# Mutations in a minibinder designed against Variovorax TrbM

Target, the TrbM protein from Variovorax: MNGAWRAIRAMAFLASALASALGAGAASPAKLEQEVQRFAVACAKNEDYPDLYDCRCLTEGYREAVRETGSTFRRRALVRDYKLLQQCPAAKSSIYAWFRQDCISNADRRPNHGDFCSCSAEAFATAFRASPPTSKGDIAKLKKESMRSCGAQDPLPLRHPQIDLK

Starting binder: SETDEIRALLTRTIKGLQDLAEYLEDVLNGNDIDIGEDDRKEEAVPRIMRIMGRDPSKGTPRENKRMVLDFAREQIPRFQAALAAL

Modelled complex:
């Protein structure tokens, strides 16, 4: 008769239900690889991030993290803890194109807007690869800094188009 | 052994709840980059609500996520205490 042991078994029953709901089952090598494949599909399916981060690089780093930890349910934590975003920026040309397309599509047109967007995209892609951001806020800050570095010294204020920070 | 199995179960449940809480906090605050979107976390919300005895259809998705986040935060120290007692 052990009341502490009964309390532990009650907690274990609840833990079992929660682990099932989380998908945190025991991880065989096949289940680890299934999680890696699910990660690869999810990365490629995202409309913005395959242009900013290299999904092959991310997937291989994630595979190593999953295999080292045995975990199939800590995706966000493993991406962060293994610094995968910092290690896996996309090619400069991909990042440049992503920014330039967004810049062209979102701003009020003015003389030399194409040159402004090209200047801004070059600055953005260069800085992005030098120190890859890890949050939406950091991406937004880098977009602003890149545009400011190429902003016209124009005394007239820009109309306020919403720059889409996807 | 039964003790080893319970220890492993509590350990991965704590880690899963910690990861879920971090995910829900980031989603509710809108600040994350979610490379490799994990639909299992979204699907876990209504499943956990049913474990709590709550009907997911009676709230908004945001209200449901807040409720599950609060539950996870409450349970983590209880599971940690149970793990330590082994």
């Amino acid at each position: 008769m052990n009341g502490a042991w009964r309390a532990i078994r009650a907690m274990a029953f609840l833990a079992s239900a929660l682990a099932s709901a989380l998908g945190a089952g025991a991880a065989s090598p096949a289940k680890l690889e299934q999680e890696v494949q699910r990660f690869a599909v999810a990365c490629a399916k995202n409309e913005d991030y395959p242009d900013l981060y290299d999904c092959r690089c991310l997937t291989e780093g994630y595979r190593e993290a999953v295999r080292e930890t045995g975990s199939t349910f800590r995706r966000r934590a493993l991406v962060r803890d293994y610094k995968l975003l910092q290690q896996c920026p996309a090619a400069k040309s991909s990042i440049y194109a992503w920014f330039r397309q967004d810049c062209i599509s979102n701003a009020d047109r003015r003389p030399n807007h194409g040159d402004f967007c090209s200047c801004s995209a070059e600055a953005f892609a260069t800085a992005f690869r030098a120190s890859p951001p890890t949050s939406k806020g950091d991406i937004a800050k880098l977009k602003k800094e890149s545009m400011r570095s190429c902003g016209a010294q124009d005394p007239l204020p820009l109309r306020h188009p919403q720059i889409d920070l996807k | 052994s039964e003790t080893d199995e319970i220890r492993a179960l509590l350990t991965r449940t704590i880690k899963g709840l910690q990861d879920l809480a971090e995910y829900l906090e980031d989603v509710l605050n809108g600040n994350d980059i979610d490379i490799g979107e994990d639909d299992r976390k979204e699907e876990a919300v209504p499943r956990i609500m049913r474990i709590m005895g709550r009907d997911p259809s009676k709230g908004t998705p945001r209200e449901n996520k807040r409720m599950v986040l609060d539950f996870a935060r409450e349970q983590i120290p209880r599971f940690q205490a149970a793990l330590a007692a082994l």

All structures, and the effects of all mutations, were predicted by computation rather than measured.

Step 1. The binder received Lys41Ala and Arg78Glu. Lys41 had hydrogen-bonded to the backbone of target Phe73, and Arg78 had grazed target Met11. Under these mutations, predicted affinity did not move appreciably, and the starting design remained the running best. Ala41 rested against Phe73 and Glu78 stayed peripheral, suggesting that the lysine's hydrogen bond was dispensable here.

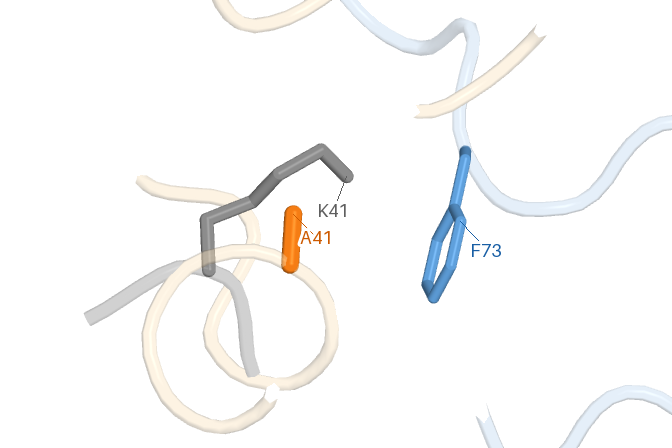
Lys41Ala beside target Phe73, with the old side chain gray, the new one orange and target residues blue. Dashes in these pictures mark polar contacts in a single prediction; the text goes by what most predictions agree on, which may be fewer bonds.

Step 2. Leu20Val in helix 1 accompanied the loop mutations Asp34Ser and Glu37Gln. The original residues had contacted target Leu22, Arg76 and Arg75, respectively. Carrying these mutations, the binder was predicted to be no different from the running best, and they were dropped. All three contacts persisted, with a serine hydrogen bond replacing the salt bridge to Arg76, which may explain the tolerance.

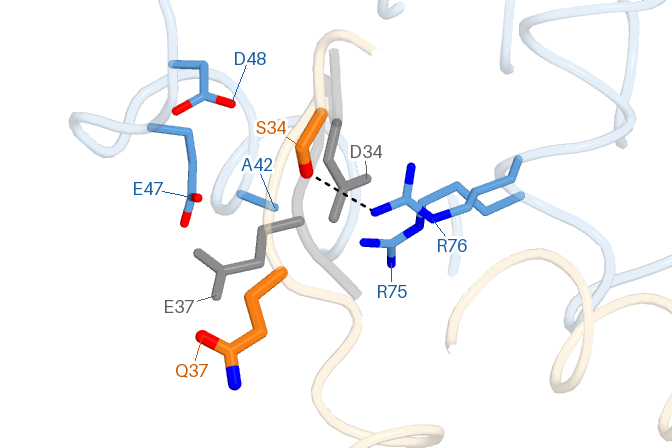
Asp34Ser and Glu37Gln with target Ala42, Glu47, Asp48, Arg75 and Arg76.

Step 3. Glu2Asp was paired with Ala44Val. Glu2 had lain against target Trp5 and formed a salt bridge with target Arg9, while Ala44 had brushed target Ala21 and Leu22. The computed outcome was no real change in binding, and neither was kept. Asp2 made no stable contact, whereas Val44 packed against Leu22; the effects may have been small or offsetting.

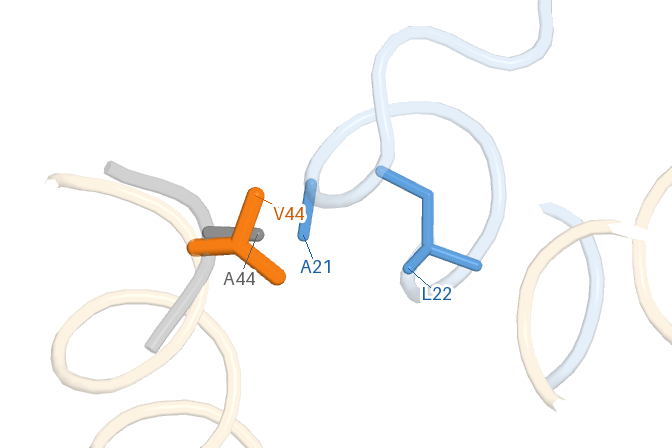
Ala44Val beside target Ala21 and Leu22.

Step 4. Lys replaced three binder residues through Leu9Lys, Arg40Lys and Arg47Lys. Leu9 had covered target Ala12, Ala15 and Ser16. Arg40 had bonded to target Glu35 and Thr72, close to the positive Arg38 and Arg75, and Arg47 to the backbone of target Ala21. Predicted binding was up, and this design became the running best. Lys9 hydrogen-bonded to Ser16, Lys40 engaged both backbone and side chain of Thr72, and Lys47 lay against Ala21. Reduced charge repulsion at position 40 may have helped, although no mutation was isolated.

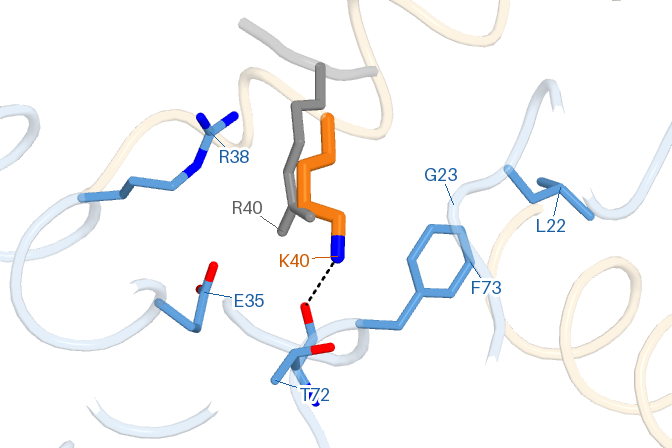
Arg40Lys among target Glu35, Arg38, Thr72 and Phe73.

Step 5. Ile35Leu and Glu37Ser in the loop were combined with Lys41Tyr in helix 2. Ile35 had nestled among target Cys43, Tyr49, Leu58 and Leu85, while Glu37 and Lys41 had hydrogen-bonded to target Arg75 and Phe73, respectively. Under these mutations, modelled affinity moved downward, and they were discarded. Both hydrogen bonds survived, but Leu35 shifted to target Phe39 and Tyr49, and Tyr41 reached target Arg74. Altered loop packing or the tyrosine's bulk could have been responsible.

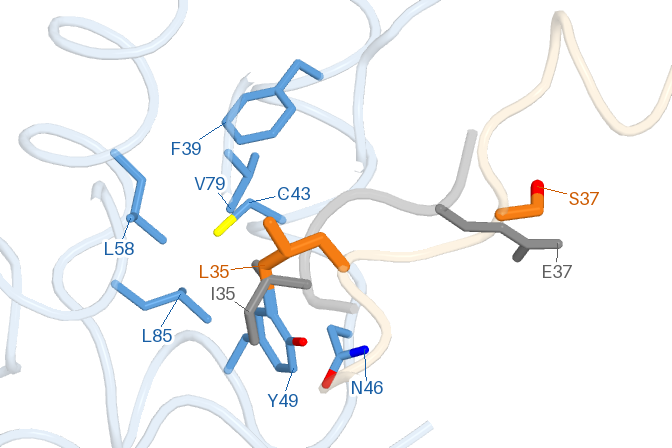
Ile35Leu and Glu37Ser with target Phe39, Cys43, Tyr49, Leu58 and Leu85.

Step 6. Lys9Leu, Asp39Glu and Lys41Tyr came next. Lys9 had bonded to target Ser16, Asp39 had formed salt bridges with target Arg38 and Arg75, and Lys41 had engaged target Phe73. The resulting binder was expected to be weaker than the running best, which stood. Leu9 regained its original packing, but Glu39 lost both salt bridges and Tyr41 scarcely reached Phe73. Either loss might account for the decline.

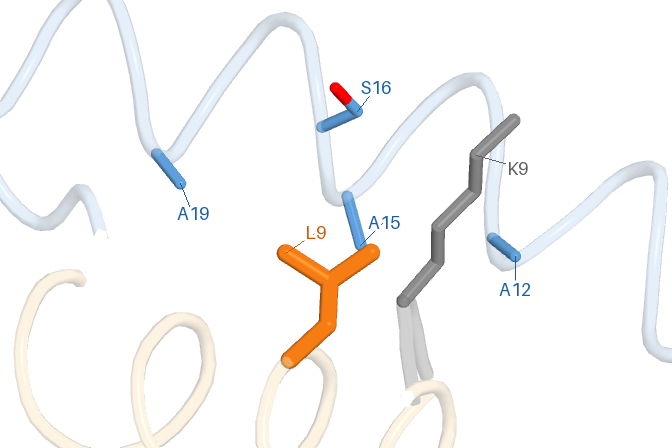
Lys9Leu against target Ala12, Ala15, Ser16 and Ala19.

Step 7. Lys9Leu, again removing the bond to target Ser16, was joined by Ile33Leu and Asp34Asn. Ile33 had occupied a target patch including Tyr49, Tyr53, Leu85 and Ile139, and Asp34 had paired with target Arg76. The predicted outcome was no real change in binding, so the running best was retained. Leu33 kept much of the patch, and both new loop residues bonded through their backbones to Tyr49, perhaps offsetting the lost salt bridge.

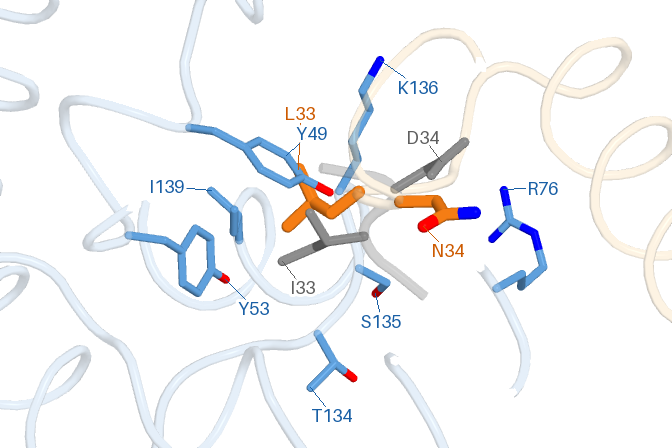
Ile33Leu and Asp34Asn with target Tyr49, Tyr53, Arg76, Lys136 and Ile139.

Step 8. Lys9Leu and Lys41Tyr were tested as a pair, replacing lysines that had hydrogen-bonded to target Ser16 and Phe73. Computed binding was down, and the pair was rejected. Tyr41 kept the hydrogen bond but lost the packing against Phe73, and neighbouring binder Lys40 lost a bond to target Thr72. Because Leu9 had been tolerated in step 7, and a small alanine at position 41 in step 1, a poorly accommodated aromatic ring was the likelier cause.

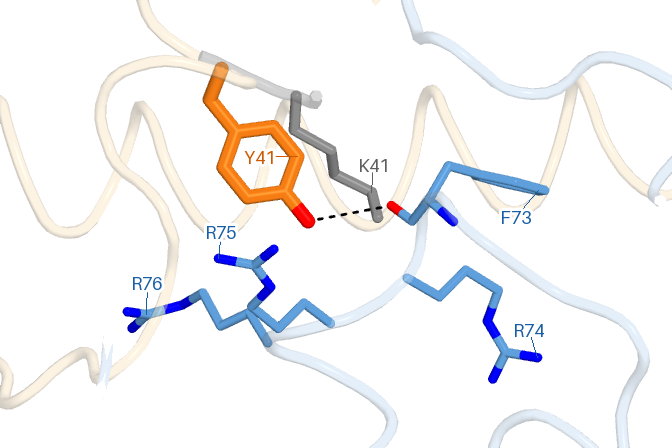
Lys41Tyr beside target Phe73, Arg74, Arg75 and Arg76.

Step 9. Glu22Arg, Asp26Asn and Glu37Leu replaced three acidic binder residues. Glu22 had paired with target Arg74 and Arg80, Asp26 with Arg80, and the Glu37 backbone with target Arg75. Under these mutations, predicted affinity fell, and none was kept. Leu37 found target Phe39, Cys43 and Tyr49, but Asn26 disengaged and Arg22 sat beside the like-charged Arg80. A more positive binder probably suited this arginine-rich surface poorly.

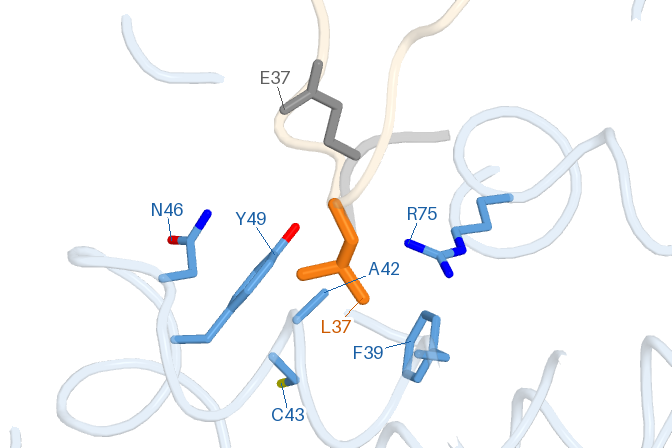
Glu37Leu with target Phe39, Cys43, Tyr49 and Arg75.

Step 10. Lys40Pro and Lys41Tyr altered adjacent helix 2 residues that had bonded to target Thr72 and Phe73. Carrying both, the binder was predicted to be far weaker than the running best and was set aside. Both new residues touched Phe73, but the lysines' hydrogen bonds disappeared, as did loop bonds to target Arg75, Thr134 and Lys136. Proline cannot donate hydrogen bonds and may also have distorted the adjoining loop.

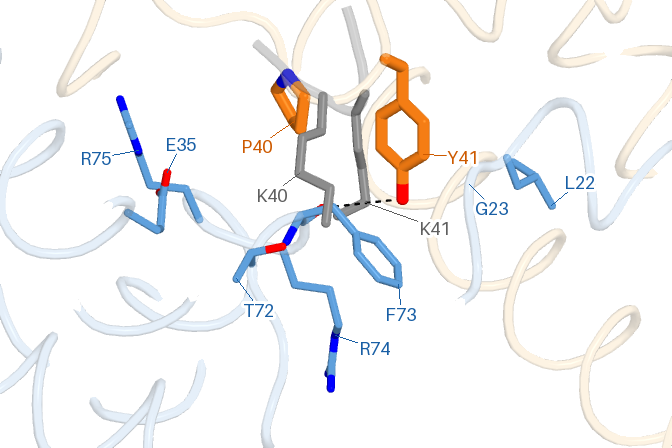
Lys40Pro and Lys41Tyr with target Leu22, Thr72 and Phe73.

Step 11. Lys15Ala, Lys41Gln and Lys47Arg were introduced together. Lys15 had lacked a stable partner, while Lys41 and Lys47 had rested on target Phe73 and Ala21. The modelled outcome was a loss of binding, leaving the running best unchanged. Ala15 made no lasting contact, Gln41 hydrogen-bonded to Phe73 without packing against it, and Arg47 regained its bond to Ala21. These mixed changes did not clearly explain the loss.

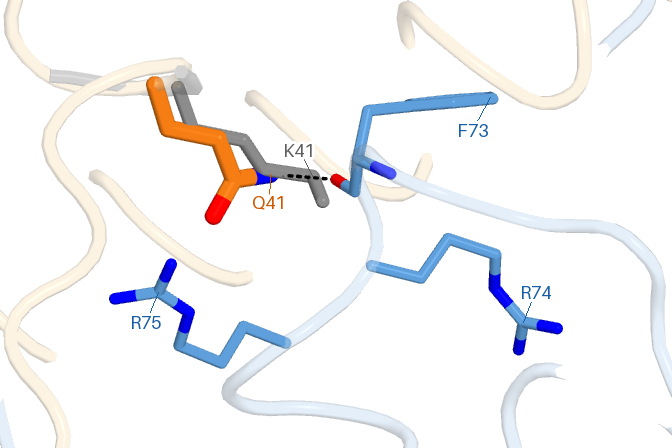
Lys41Gln beside target Phe73, Arg74 and Arg75.

Step 12. Lys15Glu, at the unengaged helix 1 position, accompanied Asp32Pro and Ile33Leu in the loop. Asp32 had paired with target Arg80, and Ile33 had filled the patch around target Tyr49 and Tyr53. Predicted binding was up, and all three were carried forward. Glu15 met target Arg74 and Pro32 met target Lys136, while Leu33 made only glancing contact. In the shifted pose, binder Asp19 bonded to the backbone of target Arg76 and Ala77. Better charge matching and a reshaped loop were both plausible contributors.

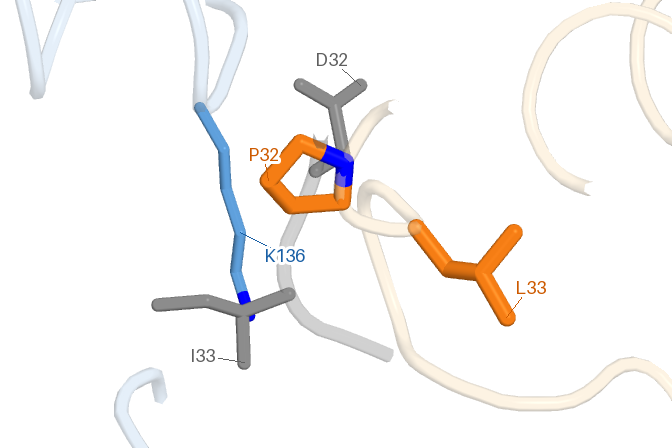
Ile33Leu and Asp32Pro near target Lys136, with the old binder laid onto the new pose.

Step 13. Glu22Pro and Asp34Asn replaced residues that had formed salt bridges with target Arg80 and Arg76, respectively. Under these mutations, computed affinity moved upward, giving a new running best. Pro22 lay against Arg76, while Asn34 touched target Leu85 and hydrogen-bonded to target Asn46 and Thr134. The neutral amide may have seated the loop better, but its effect could not be separated from the proline's.

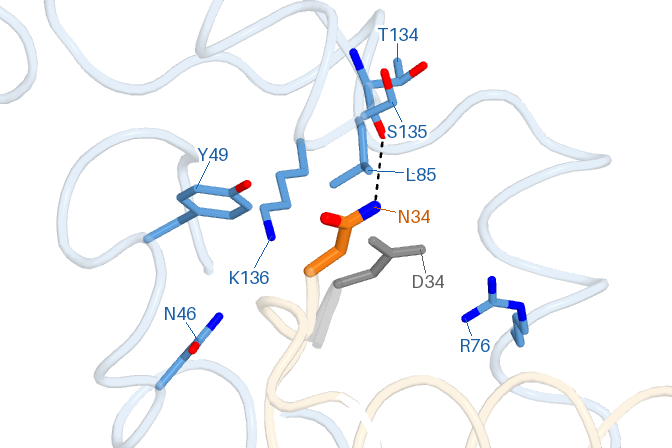
Asp34Asn with target Asn46, Tyr49, Arg76, Leu85 and Thr134.

Step 14. Asp19Trp was combined with Asp39Gln. Asp19 had hydrogen-bonded to the backbone of target Arg75, Arg76 and Ala77, and Asp39 had paired with target Arg38. Carrying these mutations, the binder was expected to be much weaker than the running best, and both were discarded. Trp19 contacted target Leu22 instead, and Gln39 had no stable partner. A small carboxylate can accept several backbone hydrogen bonds where tryptophan cannot, though the lost salt bridge may also have mattered.

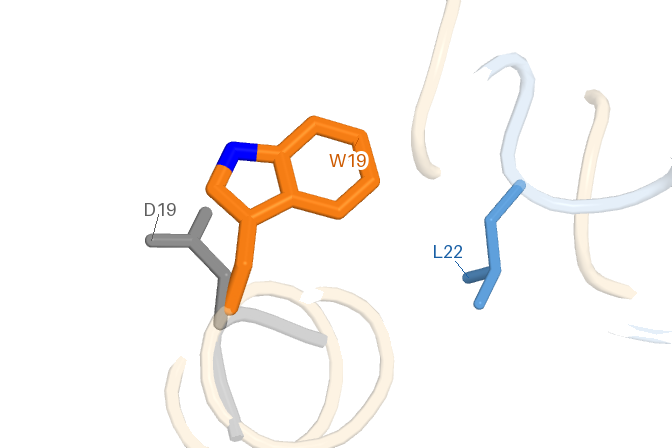
Asp19Trp near target Leu22, with the old binder laid onto the new pose.

Step 15. Glu2Asp and Ala44Val returned alongside Phe79Leu in helix 3. Glu2 had contacted target Trp5 and Arg9, Ala44 had touched target Leu22, and Phe79 had spanned target Met11, Leu14, Ala15 and Leu18. The predicted outcome was a large loss of binding, and the set was dropped. Asp2 again disengaged, Val44 kept Leu22, and Leu79 reached only Met11. Since the first two mutations had been neutral in step 3, albeit in an earlier design, losing the broad aromatic ring was the probable cause.

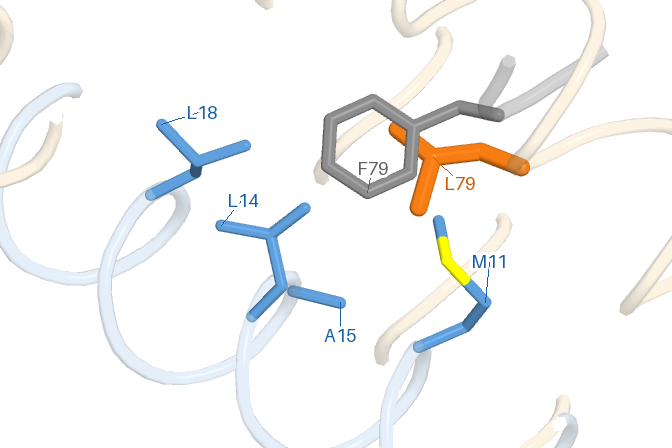
Phe79Leu against target Met11, Leu14, Ala15 and Leu18.

Step 16. The binder received Asp26Asn, Glu43Gly and Ile51Leu. Asp26 had formed a salt bridge with target Arg76, Glu43 had skimmed target Arg38, and Ile51 had covered target Ala17 and Leu18. Modelled binding was sharply down, and the running best stood. Leu51 kept its partners, but Asn26 and Gly43 had none, and binder Pro32 left target Asp48 and Tyr49. The missing charges, or loosening of helix 2 by glycine, could explain the drop.

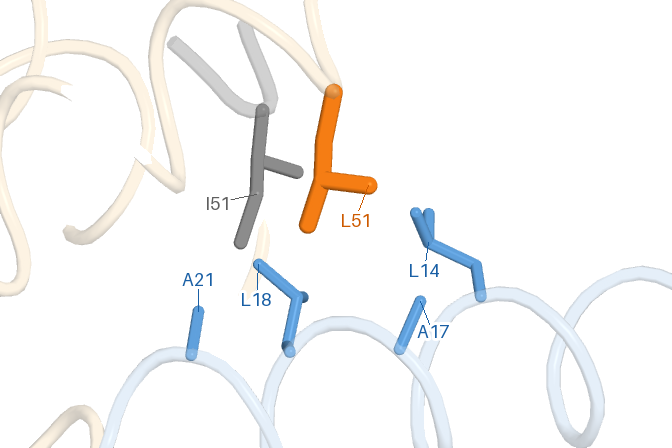
Ile51Leu against target Leu14, Ala17, Leu18 and Ala21.

Step 17. Gly16Arg, Asp39Glu and Ile51Val were made together. Gly16 had lightly touched target Leu22 and Phe73, Asp39 had paired with target Arg38, and Ile51 had contacted target Ala17 and Leu18. Under these mutations, predicted affinity moved downward, and none was retained. Arg16 engaged target Leu22, Ala24 and Phe73, Glu39 switched its salt bridge to target Arg75, and Val51 kept its partners. Binder Thr13 lost its bond to target Ala15 and its packing with Leu18, so the large arginine may have displaced helix 1.

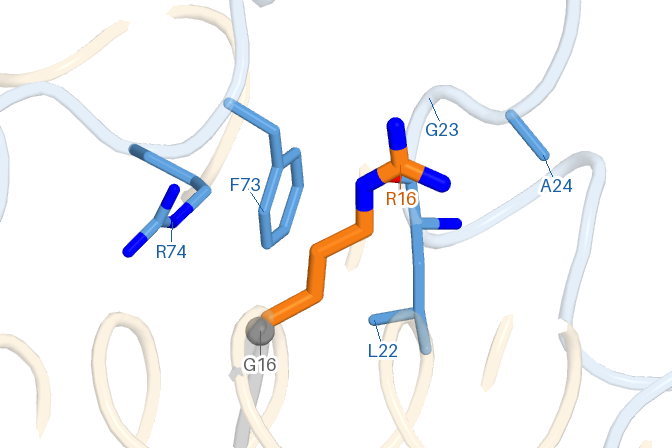
Gly16Arg with target Leu22, Gly23, Ala24, Phe73 and Arg74.

The best design overall came from step 13 and was predicted to bind far better than the start. It carried Leu9Lys, Lys15Glu, Glu22Pro, Asp32Pro, Ile33Leu, Asp34Asn, Arg40Lys and Arg47Lys.

Final binder: SETDEIRAKLTRTIEGLQDLAPYLEDVLNGNPLNIGEDDKKEEAVPKIMRIMGRDPSKGTPRENKRMVLDFAREQIPRFQAALAAL

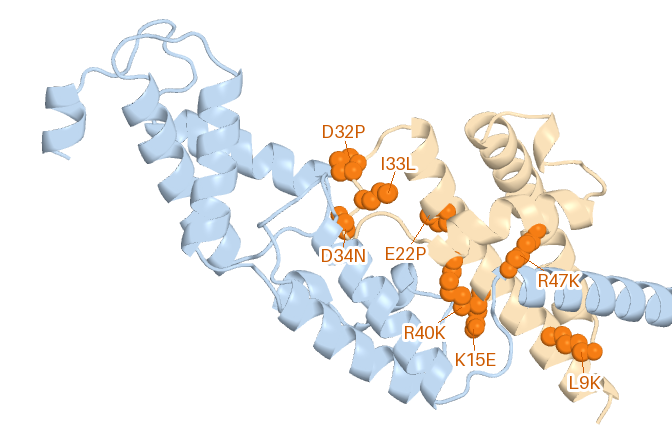
The final complex, with the target pale blue, the binder pale orange and side chains that differ from the start as orange spheres.

The predictions favored hydrophobic cover for the target helix from Trp5 to Leu22, supplied by binder Ile6, Leu20, Ile48, Ile51 and notably the aromatic Phe79. Around target Arg38 and Arg74 to Arg76, they favored acidic binder residues, namely Glu15, Asp19, Asp26, Asp38 and Asp39, with Lys40 donating hydrogen bonds to target Thr72. Not every acid was needed: the preferred design held Pro22, Pro32 and Asn34, its loop relying on hydrogen bonds and the packing of Pro32 and Ile35.

The predictions disfavored designs that shrank binder Phe79, replaced Asp19, Asp26 or Asp39, or introduced arginine at 16 or 22, proline at 40, tyrosine or glutamine at 41, or glycine at 43. Because every mutation was tested alongside others, these single-position preferences remain inferences.